The target is thiosulfate sulfurtransferase from Eubacteriales, and the binder is a 91-residue minibinder.

Target sequence: MSRKSGESMELRLIGADQVDRFIRQGNCVLVDLRRPSDFGKKHLLGARNIPYSRLNDFIQTLPKNRPILLYCDRGSASLLAGKQLSQLGMEVISVIGGISAYRGKYLVK
Starting binder sequence: DPVAEARRWVVKFALDSMSFARENLEIFRRYRDEEGIRRAKEILAYLEEALAEAKRLESKEELYRLLDEAEASMDRFIAFAFRKARERARQ

Predicted structure:
């Protein structure tokens, strides 16, 4: 049994090729940080659109007991948002390369 | 309001990016990594200018162009920072 530190803040970085596994497992809340217009053209199945510019307004709507999977266009915004959310005690996963690098089978319109 | 939305995006991105760059600057100083120190100072100066510019621009198109530039710059800096971290981990 590890010693309790009480501050388990966790940011995981995953490659775009790992995203399908997380979608299939179904235990993550998927968040698309792109603009609504980009989201409307295509997005990952089941993702909720919370534009990066509006993240602070919507943090309270995110469940604190489930991992949050963040992605954006190329990965920078999701990394930065991931650091912000993990510092608030959330379990966060950020997708390296963003949706631009995604080649899986859960891309929907 | 589309202009205000674009401005919020640039401002938030710039501020969050500066926090990331400052954290890396501290690491680079600890390891006496002169290249890292220079790159972190350069991106911080760029981000300060981008933040000032975001407060002055009145066009959605100009603000999103500024955002695209800032994101590209940060993509390069993040890749650089991760490369340096991997090099340190191999020591």
């Amino acid at each position: 049994m590890s010693r309790k530190s009480g501050e388990s803040m966790e940011l995981r970085l995953i490659g775009a090729d790992q995203v399908d596994r997380f979608i299939r497992q179904g235990n993550c809340v998927l968040v698309d940080l792109r603009r609504p217009s980009d989201f409307g053209k295509k997005h990952l199945l089941g993702a909720r659109n919370i534009p990066y510019s509006r993240l602070n307004d919507f943090i309270q709507t995110l469940p604190k007991n489930r991992p949050i999977l963040l992605y954006c266009d190329r990965g920078s915004a999701s990394l930065l948002a991931g650091k912000q959310l993990s510092q608030l005690g959330m379990e966060v996963i950020s997708v390296i390369g963003g949706i631009s690098a995604y080649r899986g089978k859960y891309l929907v319109k | 309001d589309p202009v205000a939305e674009a401005r919020r995006w640039v401002v938030k991105f710039a501020l969050d990016s500066m926090s990331f760059a400052r954290e890396n600057l501290e690491i680079f100083r600890r390891y006496r990594d002169e290249e890292g120190i220079r790159r972190a100072k350069e991106i911080l100066a760029y981000l300060e200018e981008a933040l000032a510019e975001a407060k002055r621009l009145e066009s959605k198109e100009e603000l999103y162009r500024l955002l695209d530039e800032a994101e590209a710059s940060m993509d390069r800096f993040i890749a650089f920072a991760f490369r340096k971290a991997r090099e340190r981990a191999r020591q």

Every structure and binding effect described here is a computed estimate, not a measurement, and would need to be confirmed by experiment.

The first candidate combines p.Phe13Arg and p.Ser17Ile, both in the binder's first helix. Predicted affinity is much lower than for the starting design, which remains the current lead. In the lead, Phe13 packs against the target's Tyr52, Ser76 and Leu80, while Ser17 only grazes Leu80. The candidate has no reliable predicted placement, so its new contacts can't be read. A likely factor is that arginine puts a positive charge where an aromatic ring sat against largely nonpolar neighbors.

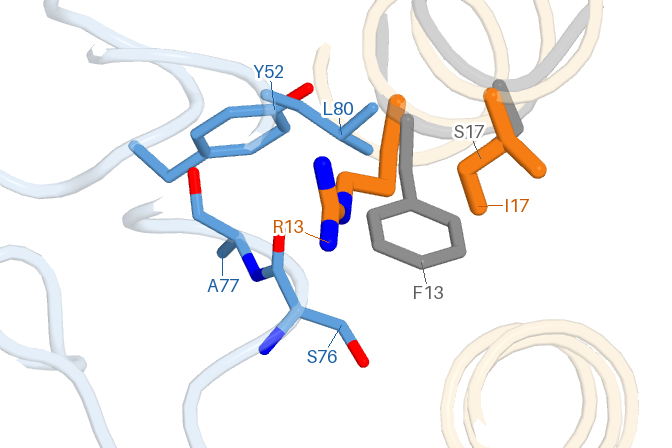
p.Phe13Arg and p.Ser17Ile laid onto the earlier pose, with the old side chains gray, the new ones orange and target residues Tyr52, Ser76, Ala77 and Leu80 blue. These views use one predicted model apiece and draw its polar contacts as dashes; some don't hold up in repeat predictions, and the text doesn't count them.

The next candidate carries p.Asp1Ser, in the loop at the start of the binder, and p.Trp9Ser, in the first helix. Its predicted affinity is much lower, and the lead stays as it was. Residue 1 makes no steady contact with the target before or after. Trp9 packs across the target's Arg34, Arg35, Pro51, Tyr52 and Ser53; Ser9 keeps only a light touch on Ser53. Binder Lys12 now packs on Ser53, and Asp75 hydrogen-bonds to the backbone of Ser76. The contacts show a large loss at position 9, but don't prove that it causes the result.

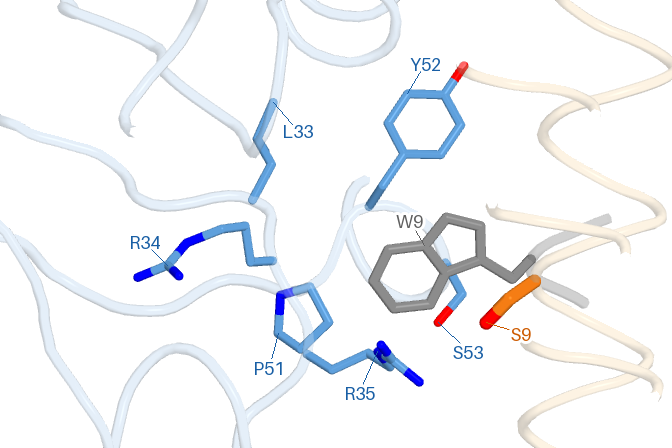
p.Trp9Ser beside target residues Leu33, Arg34, Arg35, Pro51, Tyr52 and Ser53.

Now p.Phe20His, in the first helix, is paired with p.Glu71Leu, in the third. Predicted affinity is again much lower, so the starting design is still the current lead. Phe20 packs on the target's Leu79, Leu80 and Lys83. His20 keeps Leu80 and hydrogen-bonds to Lys83, but loses Leu79. Residue 71 touches the target only lightly in either form. Elsewhere, binder Asp75 loses its salt bridge with Arg74, and Phe82 loses Leu79. Histidine is more polar than phenylalanine, which probably suits the two leucines less well.

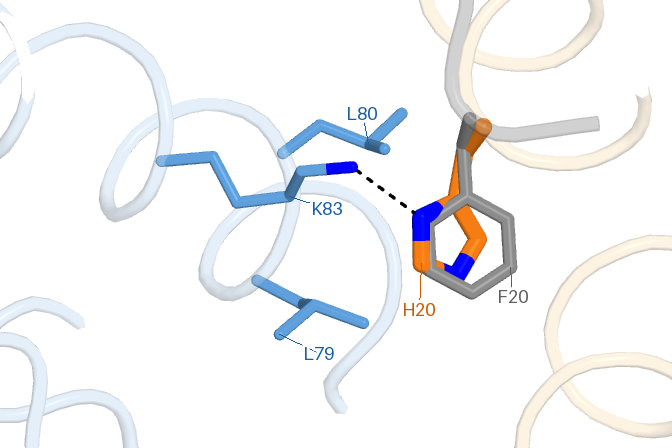
p.Phe20His beside target residues Leu79, Leu80 and Lys83.

Another candidate tests p.Arg8Glu with p.Phe20Leu, both in the first helix. Its predicted affinity is lower, and the lead is unchanged. Arg8 lightly touches the target's Ser53 and Arg54, whereas Glu8 finds no steady contact. Leu20 still packs on Leu80 and Lys83 but gives up Leu79, perhaps because it is smaller than phenylalanine and lacks the ring. Binder Glu5 also loses its hydrogen bond to Ser53, Asp75 its salt bridge with Arg74, and Phe82 its packing on Leu79. The two changes can't be separated.

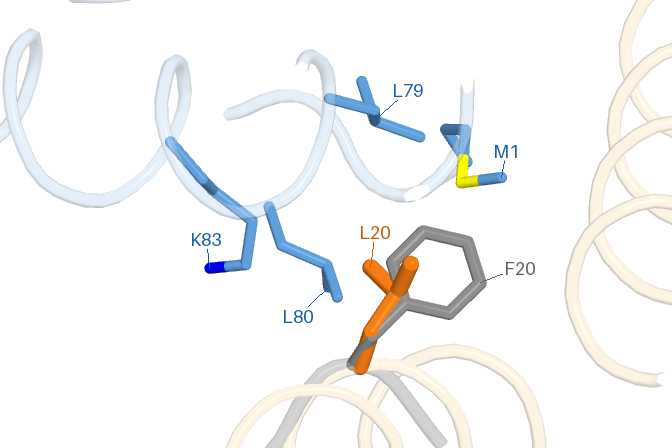
p.Phe20Leu beside target residues Met1, Leu79, Leu80 and Lys83.

The following candidate joins p.Trp9Gly and p.Phe20Trp, again in the first helix. Predicted affinity is higher, and this pair becomes the current lead. Gly9 merely brushes the target's Tyr52 and Ser53, so most of the packing made by Trp9 is gone. Trp20 packs on Leu79 and Leu80, a pairing that plausibly suits its large aromatic surface. Binder Asp68 gains a salt bridge with Arg35, and Asp75 a hydrogen bond to the backbone of Ser76. Which change brings the benefit is unknown, and the contacts don't explain why glycine is accepted here when serine came with a large loss.

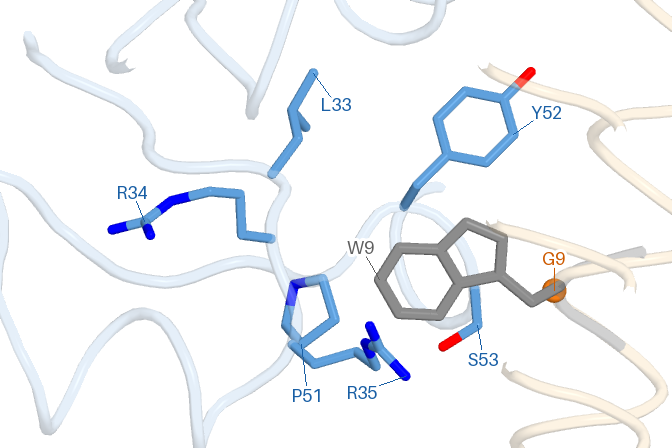
p.Trp9Gly beside target residues Leu33, Arg34, Arg35, Pro51, Tyr52 and Ser53.

From this new lead, a candidate makes p.Gly9Asp and p.Glu23Asp, both in the first helix. Predicted affinity is much lower, and neither change is kept. Asp9 gains packing and a hydrogen bond at the target's Ser53, and Asp23 preserves the salt bridge that Glu23 makes with Lys83. Nearby, though, Glu5 loses Arg54, Lys12 loses Leu55, and Asp16 trades Leu80 for Tyr52 packing and a hydrogen bond to Gln84. One possible reading is that the new bond doesn't repay this rearrangement.

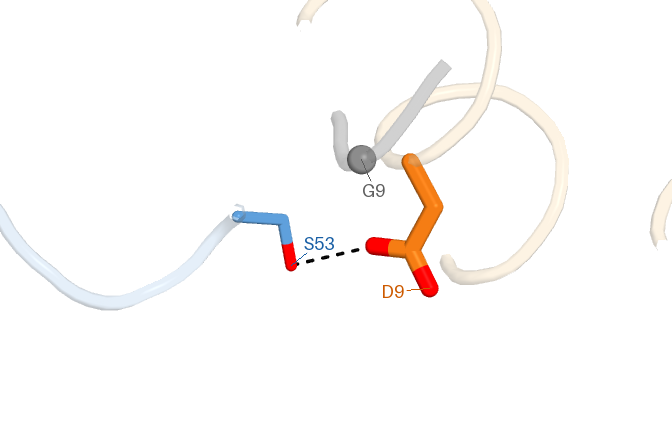
p.Gly9Asp beside target residue Ser53.

Next come p.Arg8Glu and p.Lys12Val, one helical turn apart. The outcome is a much lower predicted affinity, and the current lead holds. Arg8 sits near the target's Arg54, a like charge; Glu8 reverses the charge but only skims Ser53. Lys12 packs on Tyr52 and Leu55 and hydrogen-bonds to Gln84. Val12 packs on Tyr52 and Ser53, and its side chain can't form that hydrogen bond, a probable part of the cost. Binder Asp16 picks up a bond to Gln84, while Glu5 loses its packing on Arg54.

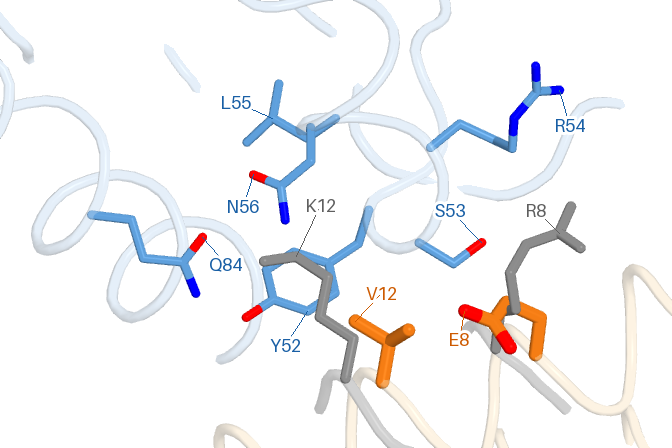
p.Arg8Glu and p.Lys12Val beside target residues Tyr52, Ser53, Arg54, Leu55, Asn56 and Gln84.

Here the changes are p.Trp20Ala and p.Glu23His, toward the far end of the first helix. Predicted affinity is lower than the lead's, so both are dropped. Trp20 packs on the target's Leu79 and Leu80, but Ala20 barely reaches Leu80. Glu23 forms a salt bridge with Lys83, and His23 has no steady contact. Phe13 also loses its packing on Ser76. Alanine's small size and the missing negative charge are both reasonable suspects.

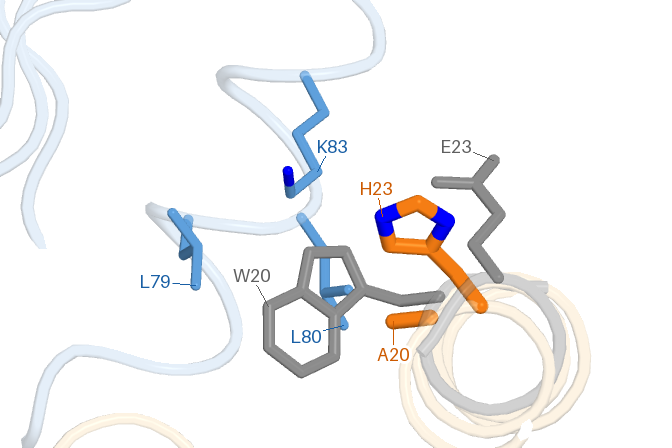
p.Trp20Ala and p.Glu23His beside target residues Leu79, Leu80 and Lys83.

A further candidate has p.Lys12His in the first helix and p.Phe82Leu in the third. Predicted affinity is much lower; the lead stands. His12 still packs on the target's Tyr52 and hydrogen-bonds to that residue's backbone, but Leu55 and Gln84 are lost. Leu82 keeps Leu13 and loses Leu79, and Glu5 no longer packs on Arg54. Histidine is shorter than lysine, which may be why it holds fewer of these neighbors.

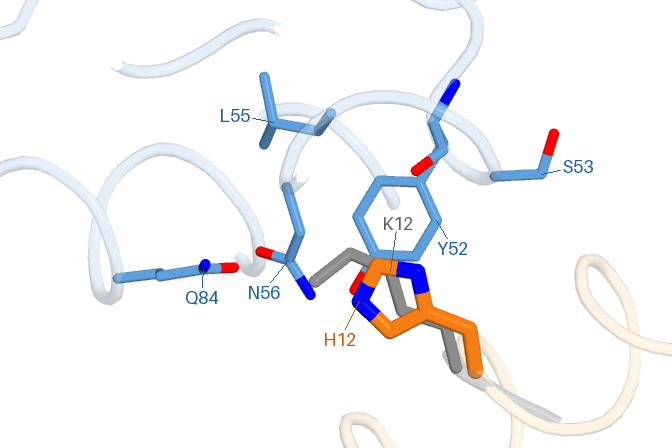
p.Lys12His beside target residues Tyr52, Ser53, Leu55, Asn56 and Gln84.

Two subtler changes follow in the first helix, p.Phe13Tyr and p.Asp16Asn. Even so, predicted affinity is much lower, and the lead is retained. Tyr13 still packs on the target's Tyr52, Ala77 and Leu80, and exchanges its packing on Ser76 for a hydrogen bond. Asn16 keeps both the hydrogen bond to Tyr52 and the packing on Leu80, though without aspartate's charge. Lys12 loses Leu55. With so much preserved, the contacts don't account for the size of the drop.

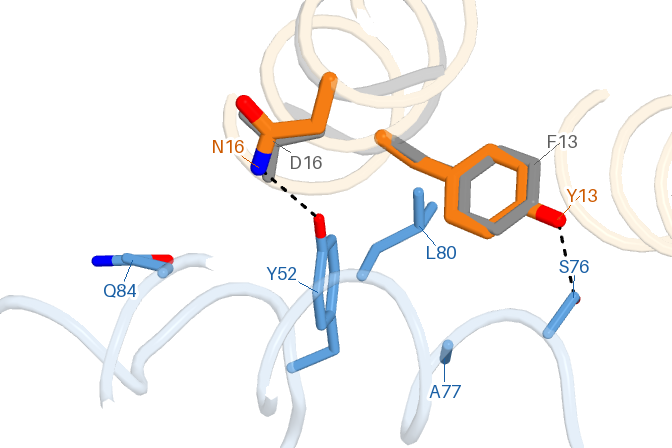
p.Phe13Tyr and p.Asp16Asn beside target residues Tyr52, Ser76, Ala77, Leu80 and Gln84.

The next pair is p.Lys12Val and p.Phe13Trp, at adjacent positions. Predicted affinity is much lower, leaving the lead in place. Val12 now has only slight contact with the target's Tyr52 and Ser53. Trp13 hydrogen-bonds to Ser76 but loses the packing that Phe13 has on Tyr52, Ser76, Ala77 and Leu80. Glu5 also loses Arg54. Tryptophan is bulkier than phenylalanine and may fit this spot poorly, but the change at Lys12 could contribute just as much.

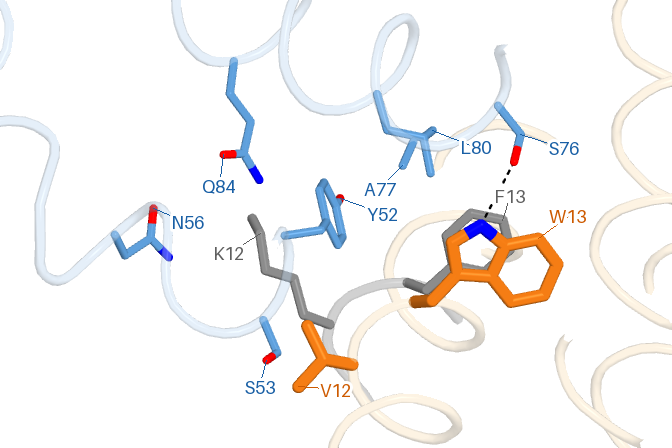
p.Lys12Val and p.Phe13Trp beside target residues Tyr52, Ser53, Asn56, Ser76, Ala77, Leu80 and Gln84.

With p.Glu5Tyr near the start of the first helix and p.Glu71Val in the third, another candidate is compared with the lead. Predicted affinity is lower, and the lead carries on. Tyr5 still packs on the target's Arg54 but loses the hydrogen bond to Ser53. Residue 71 lightly touches Ser76 in both versions, and Phe13 loses its packing there. Removing a negative charge beside Arg54 is a plausible cost.

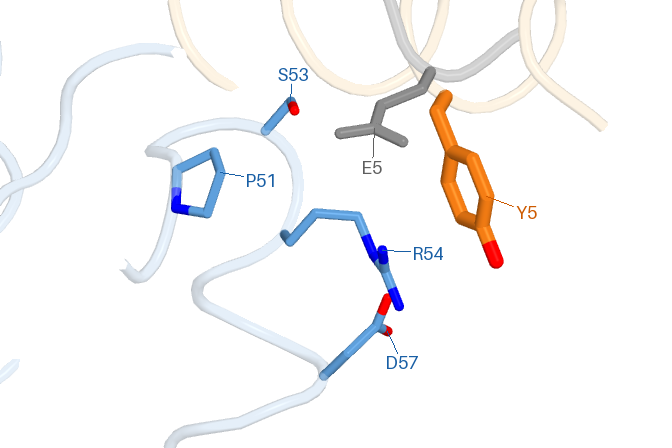
p.Glu5Tyr beside target residues Pro51, Ser53, Arg54 and Asp57.

This candidate revisits p.Phe13Trp, now with p.Phe82Met in the third helix. Predicted affinity is much lower, and the lead is unaltered. Trp13 keeps Tyr52 of the target and hydrogen-bonds to Ser76, but drops its packing on Ser76, Ala77 and Leu80. Met82 retains Leu13 and loses Leu79, while Lys12 loses Leu55. Tryptophan's extra bulk again offers a possible explanation, alongside the loss of an aromatic ring at position 82.

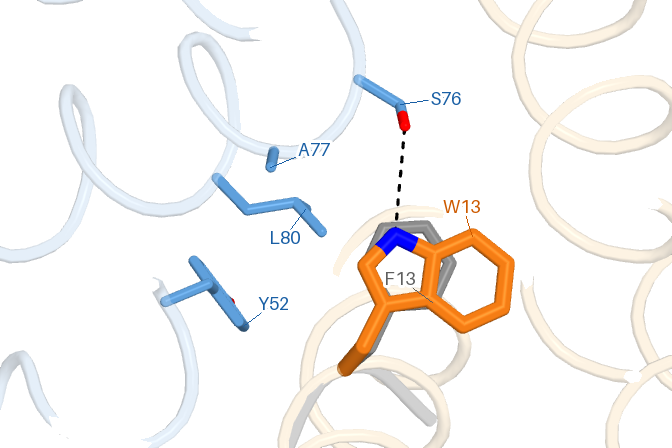
p.Phe13Trp beside target residues Tyr52, Ser76, Ala77 and Leu80.

Neighboring positions change together in p.Asp16Val and p.Ser17Val. Predicted affinity is much lower, so the lead keeps Asp16 and Ser17. Asp16 hydrogen-bonds to the target's Tyr52 and packs on Leu80; Ser17 just grazes Leu80. No trustworthy pose emerges for the candidate, so its contacts can't be compared. Valine has no polar side-chain group to replace aspartate's hydrogen bond, which may matter.

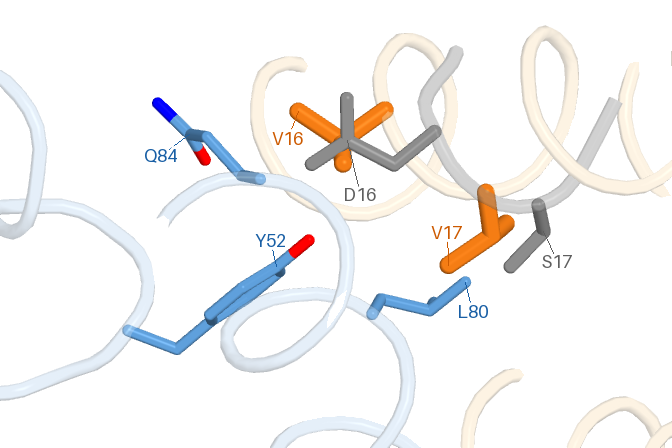
p.Asp16Val and p.Ser17Val beside target residues Tyr52, Leu80 and Gln84.

Next, p.Ser17Gly in the first helix is combined with p.Tyr64Asp in the third. Predicted affinity is higher, and the pair joins p.Trp9Gly and p.Phe20Trp in a new current lead. Gly17 touches the target's Leu80 as lightly as serine did. Tyr64 packs on Arg35; Asp64 does too, and adds a salt bridge. Binder Glu5 gains a salt bridge with Arg54, and Asp75 packs on Arg74. The opposite charges at Asp64 and Arg35 give a sensible reason for the gain, although p.Ser17Gly isn't tested alone.

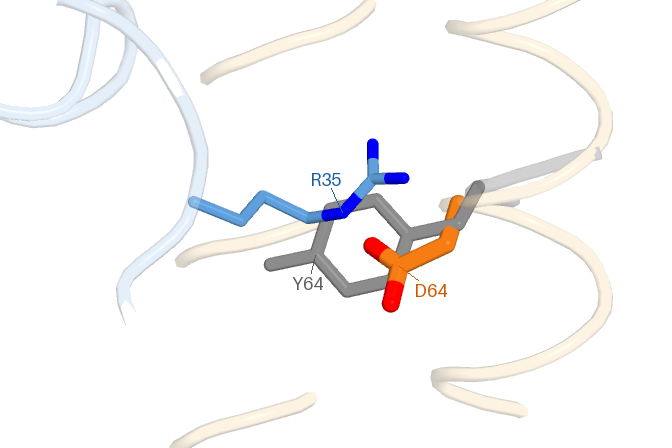
p.Tyr64Asp beside target residue Arg35.

Against this updated lead, a candidate sets p.Asp16Tyr in the first helix and p.Asp75Gln in the third. Predicted affinity is much lower, and both aspartates stay. Asp16 holds the target's Tyr52 and Leu80, while Asp75 packs on Arg74 and hydrogen-bonds to Ser76, including its backbone. The candidate's own placement is too uncertain to interpret. Both changes remove a negative charge, and tyrosine is also much larger than aspartate, so either could be to blame.

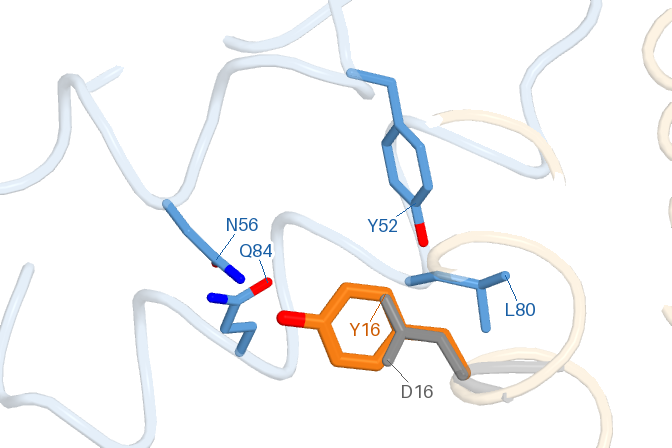
p.Asp16Tyr laid onto the earlier pose beside target residues Tyr52, Asn56, Leu80 and Gln84.

Two conservative changes come next, p.Glu23Asp and p.Glu71Gln. Predicted affinity is about the same, and the lead isn't replaced. Asp23 maintains the salt bridge with the target's Lys83, consistent with its unchanged charge. At position 71 the hydrogen bond to Ser76 comes from the binder's backbone, so it can persist when the side chain changes.

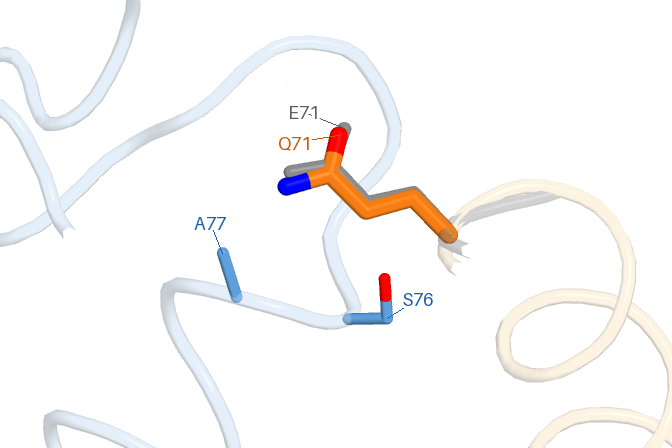
p.Glu71Gln beside target residues Ser76 and Ala77.

The following candidate pairs p.Phe13Ala, first helix, with p.Ile78Leu, third helix. Predicted affinity is much lower, and the lead survives. Ala13 only lightly touches the target's Tyr52 and Leu80, losing most of what Phe13 covers. Leu78 keeps Ser76 and Leu79 and adds Leu80, and Trp20 gains Lys83. Glu5, however, loses its bond to Ser53, and Lys12 loses Leu55. Alanine is probably too small to fill the space of the phenylalanine ring.

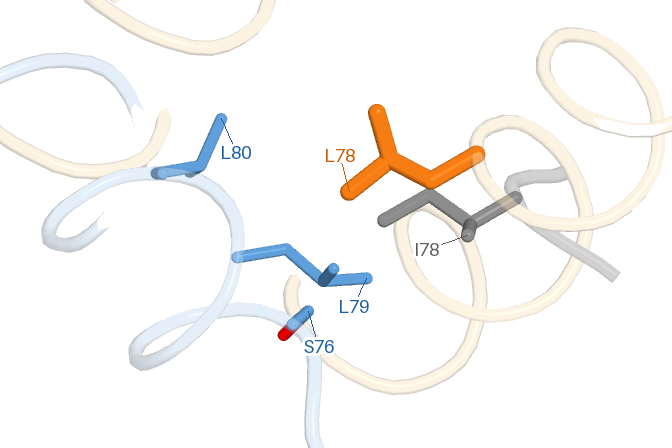
p.Ile78Leu beside target residues Ser76, Leu79 and Leu80.

Finally for comparison with this lead, p.Glu23Asp returns together with p.Asp75Pro. Predicted affinity is lower, and the lead is kept. Asp23 again holds Lys83 of the target. Pro75 loses the packing on Arg74 and both hydrogen bonds to Ser76, leaving a faint touch. Lys12 gains a bond to Asn56 and Trp20 packs on Lys83. Because p.Glu23Asp was harmless beside p.Glu71Gln, the loss more likely comes from proline, whose side chain can't hydrogen-bond.

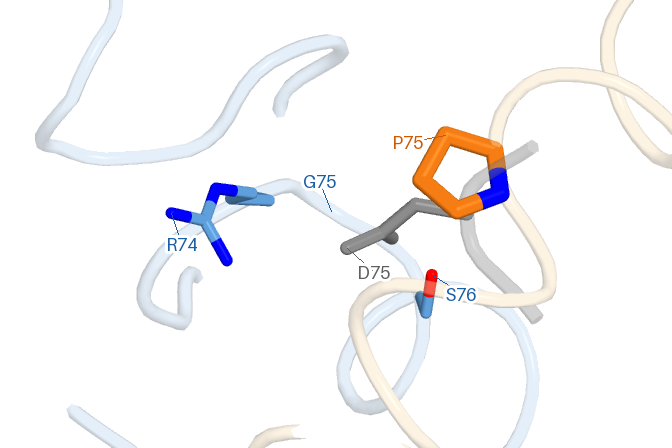
p.Asp75Pro beside target residues Arg74, Gly75 and Ser76.

The overall best is therefore the lead carrying p.Trp9Gly, p.Ser17Gly, p.Phe20Trp and p.Tyr64Asp, with higher predicted affinity than the starting design.

Final binder sequence: DPVAEARRGVVKFALDGMSWARENLEIFRRYRDEEGIRRAKEILAYLEEALAEAKRLESKEELDRLLDEAEASMDRFIAFAFRKARERARQ

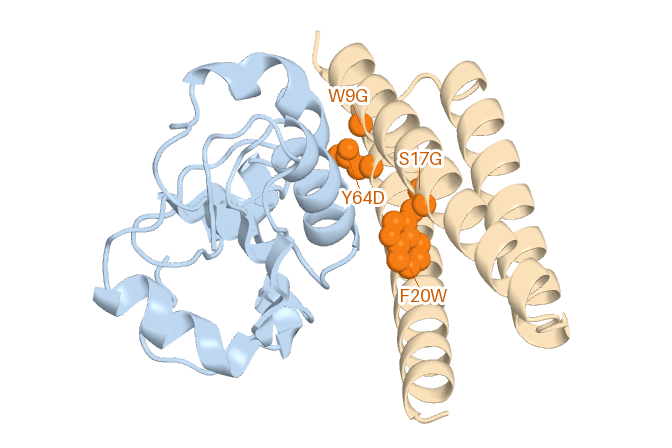
The whole final complex, with the target pale blue, the binder pale orange and the side chains that differ from the start shown as orange spheres.

Taken together, the predictions favor a binder that sets nonpolar side chains against the target's leucines and acids against its basic residues. Phe13 is the clearest anchor: arginine, tyrosine, tryptophan and alanine all come with large losses, though always beside a second change. Position 20 favors a large aromatic, with tryptophan in the lead and leucine, histidine and alanine all in weaker candidates. Phe82 is best left alone, since leucine and methionine both lose the target's Leu79, while Ile78 packs well and has no clean test of its own.

Among charged positions, Glu5 faces Arg54, Asp64 and Asp68 face Arg35, and an acid at 23, glutamate or aspartate, pairs with Lys83. Asp75 serves Arg74 and Ser76, and Asp16 serves Tyr52; their replacements all accompany losses. Lys12 is worth keeping for its reach to Tyr52, Leu55 and Gln84. Position 71 tolerates glutamine, as its bond comes from the backbone. Glycine is accepted at 9 and 17, whereas serine or aspartate at 9, and valine or isoleucine at 17, appear only in much weaker candidates. What to avoid, then, is polar or undersized replacements at the nonpolar anchors, loss of the acids that meet basic residues, and trust in a single new hydrogen bond to make up for lost packing.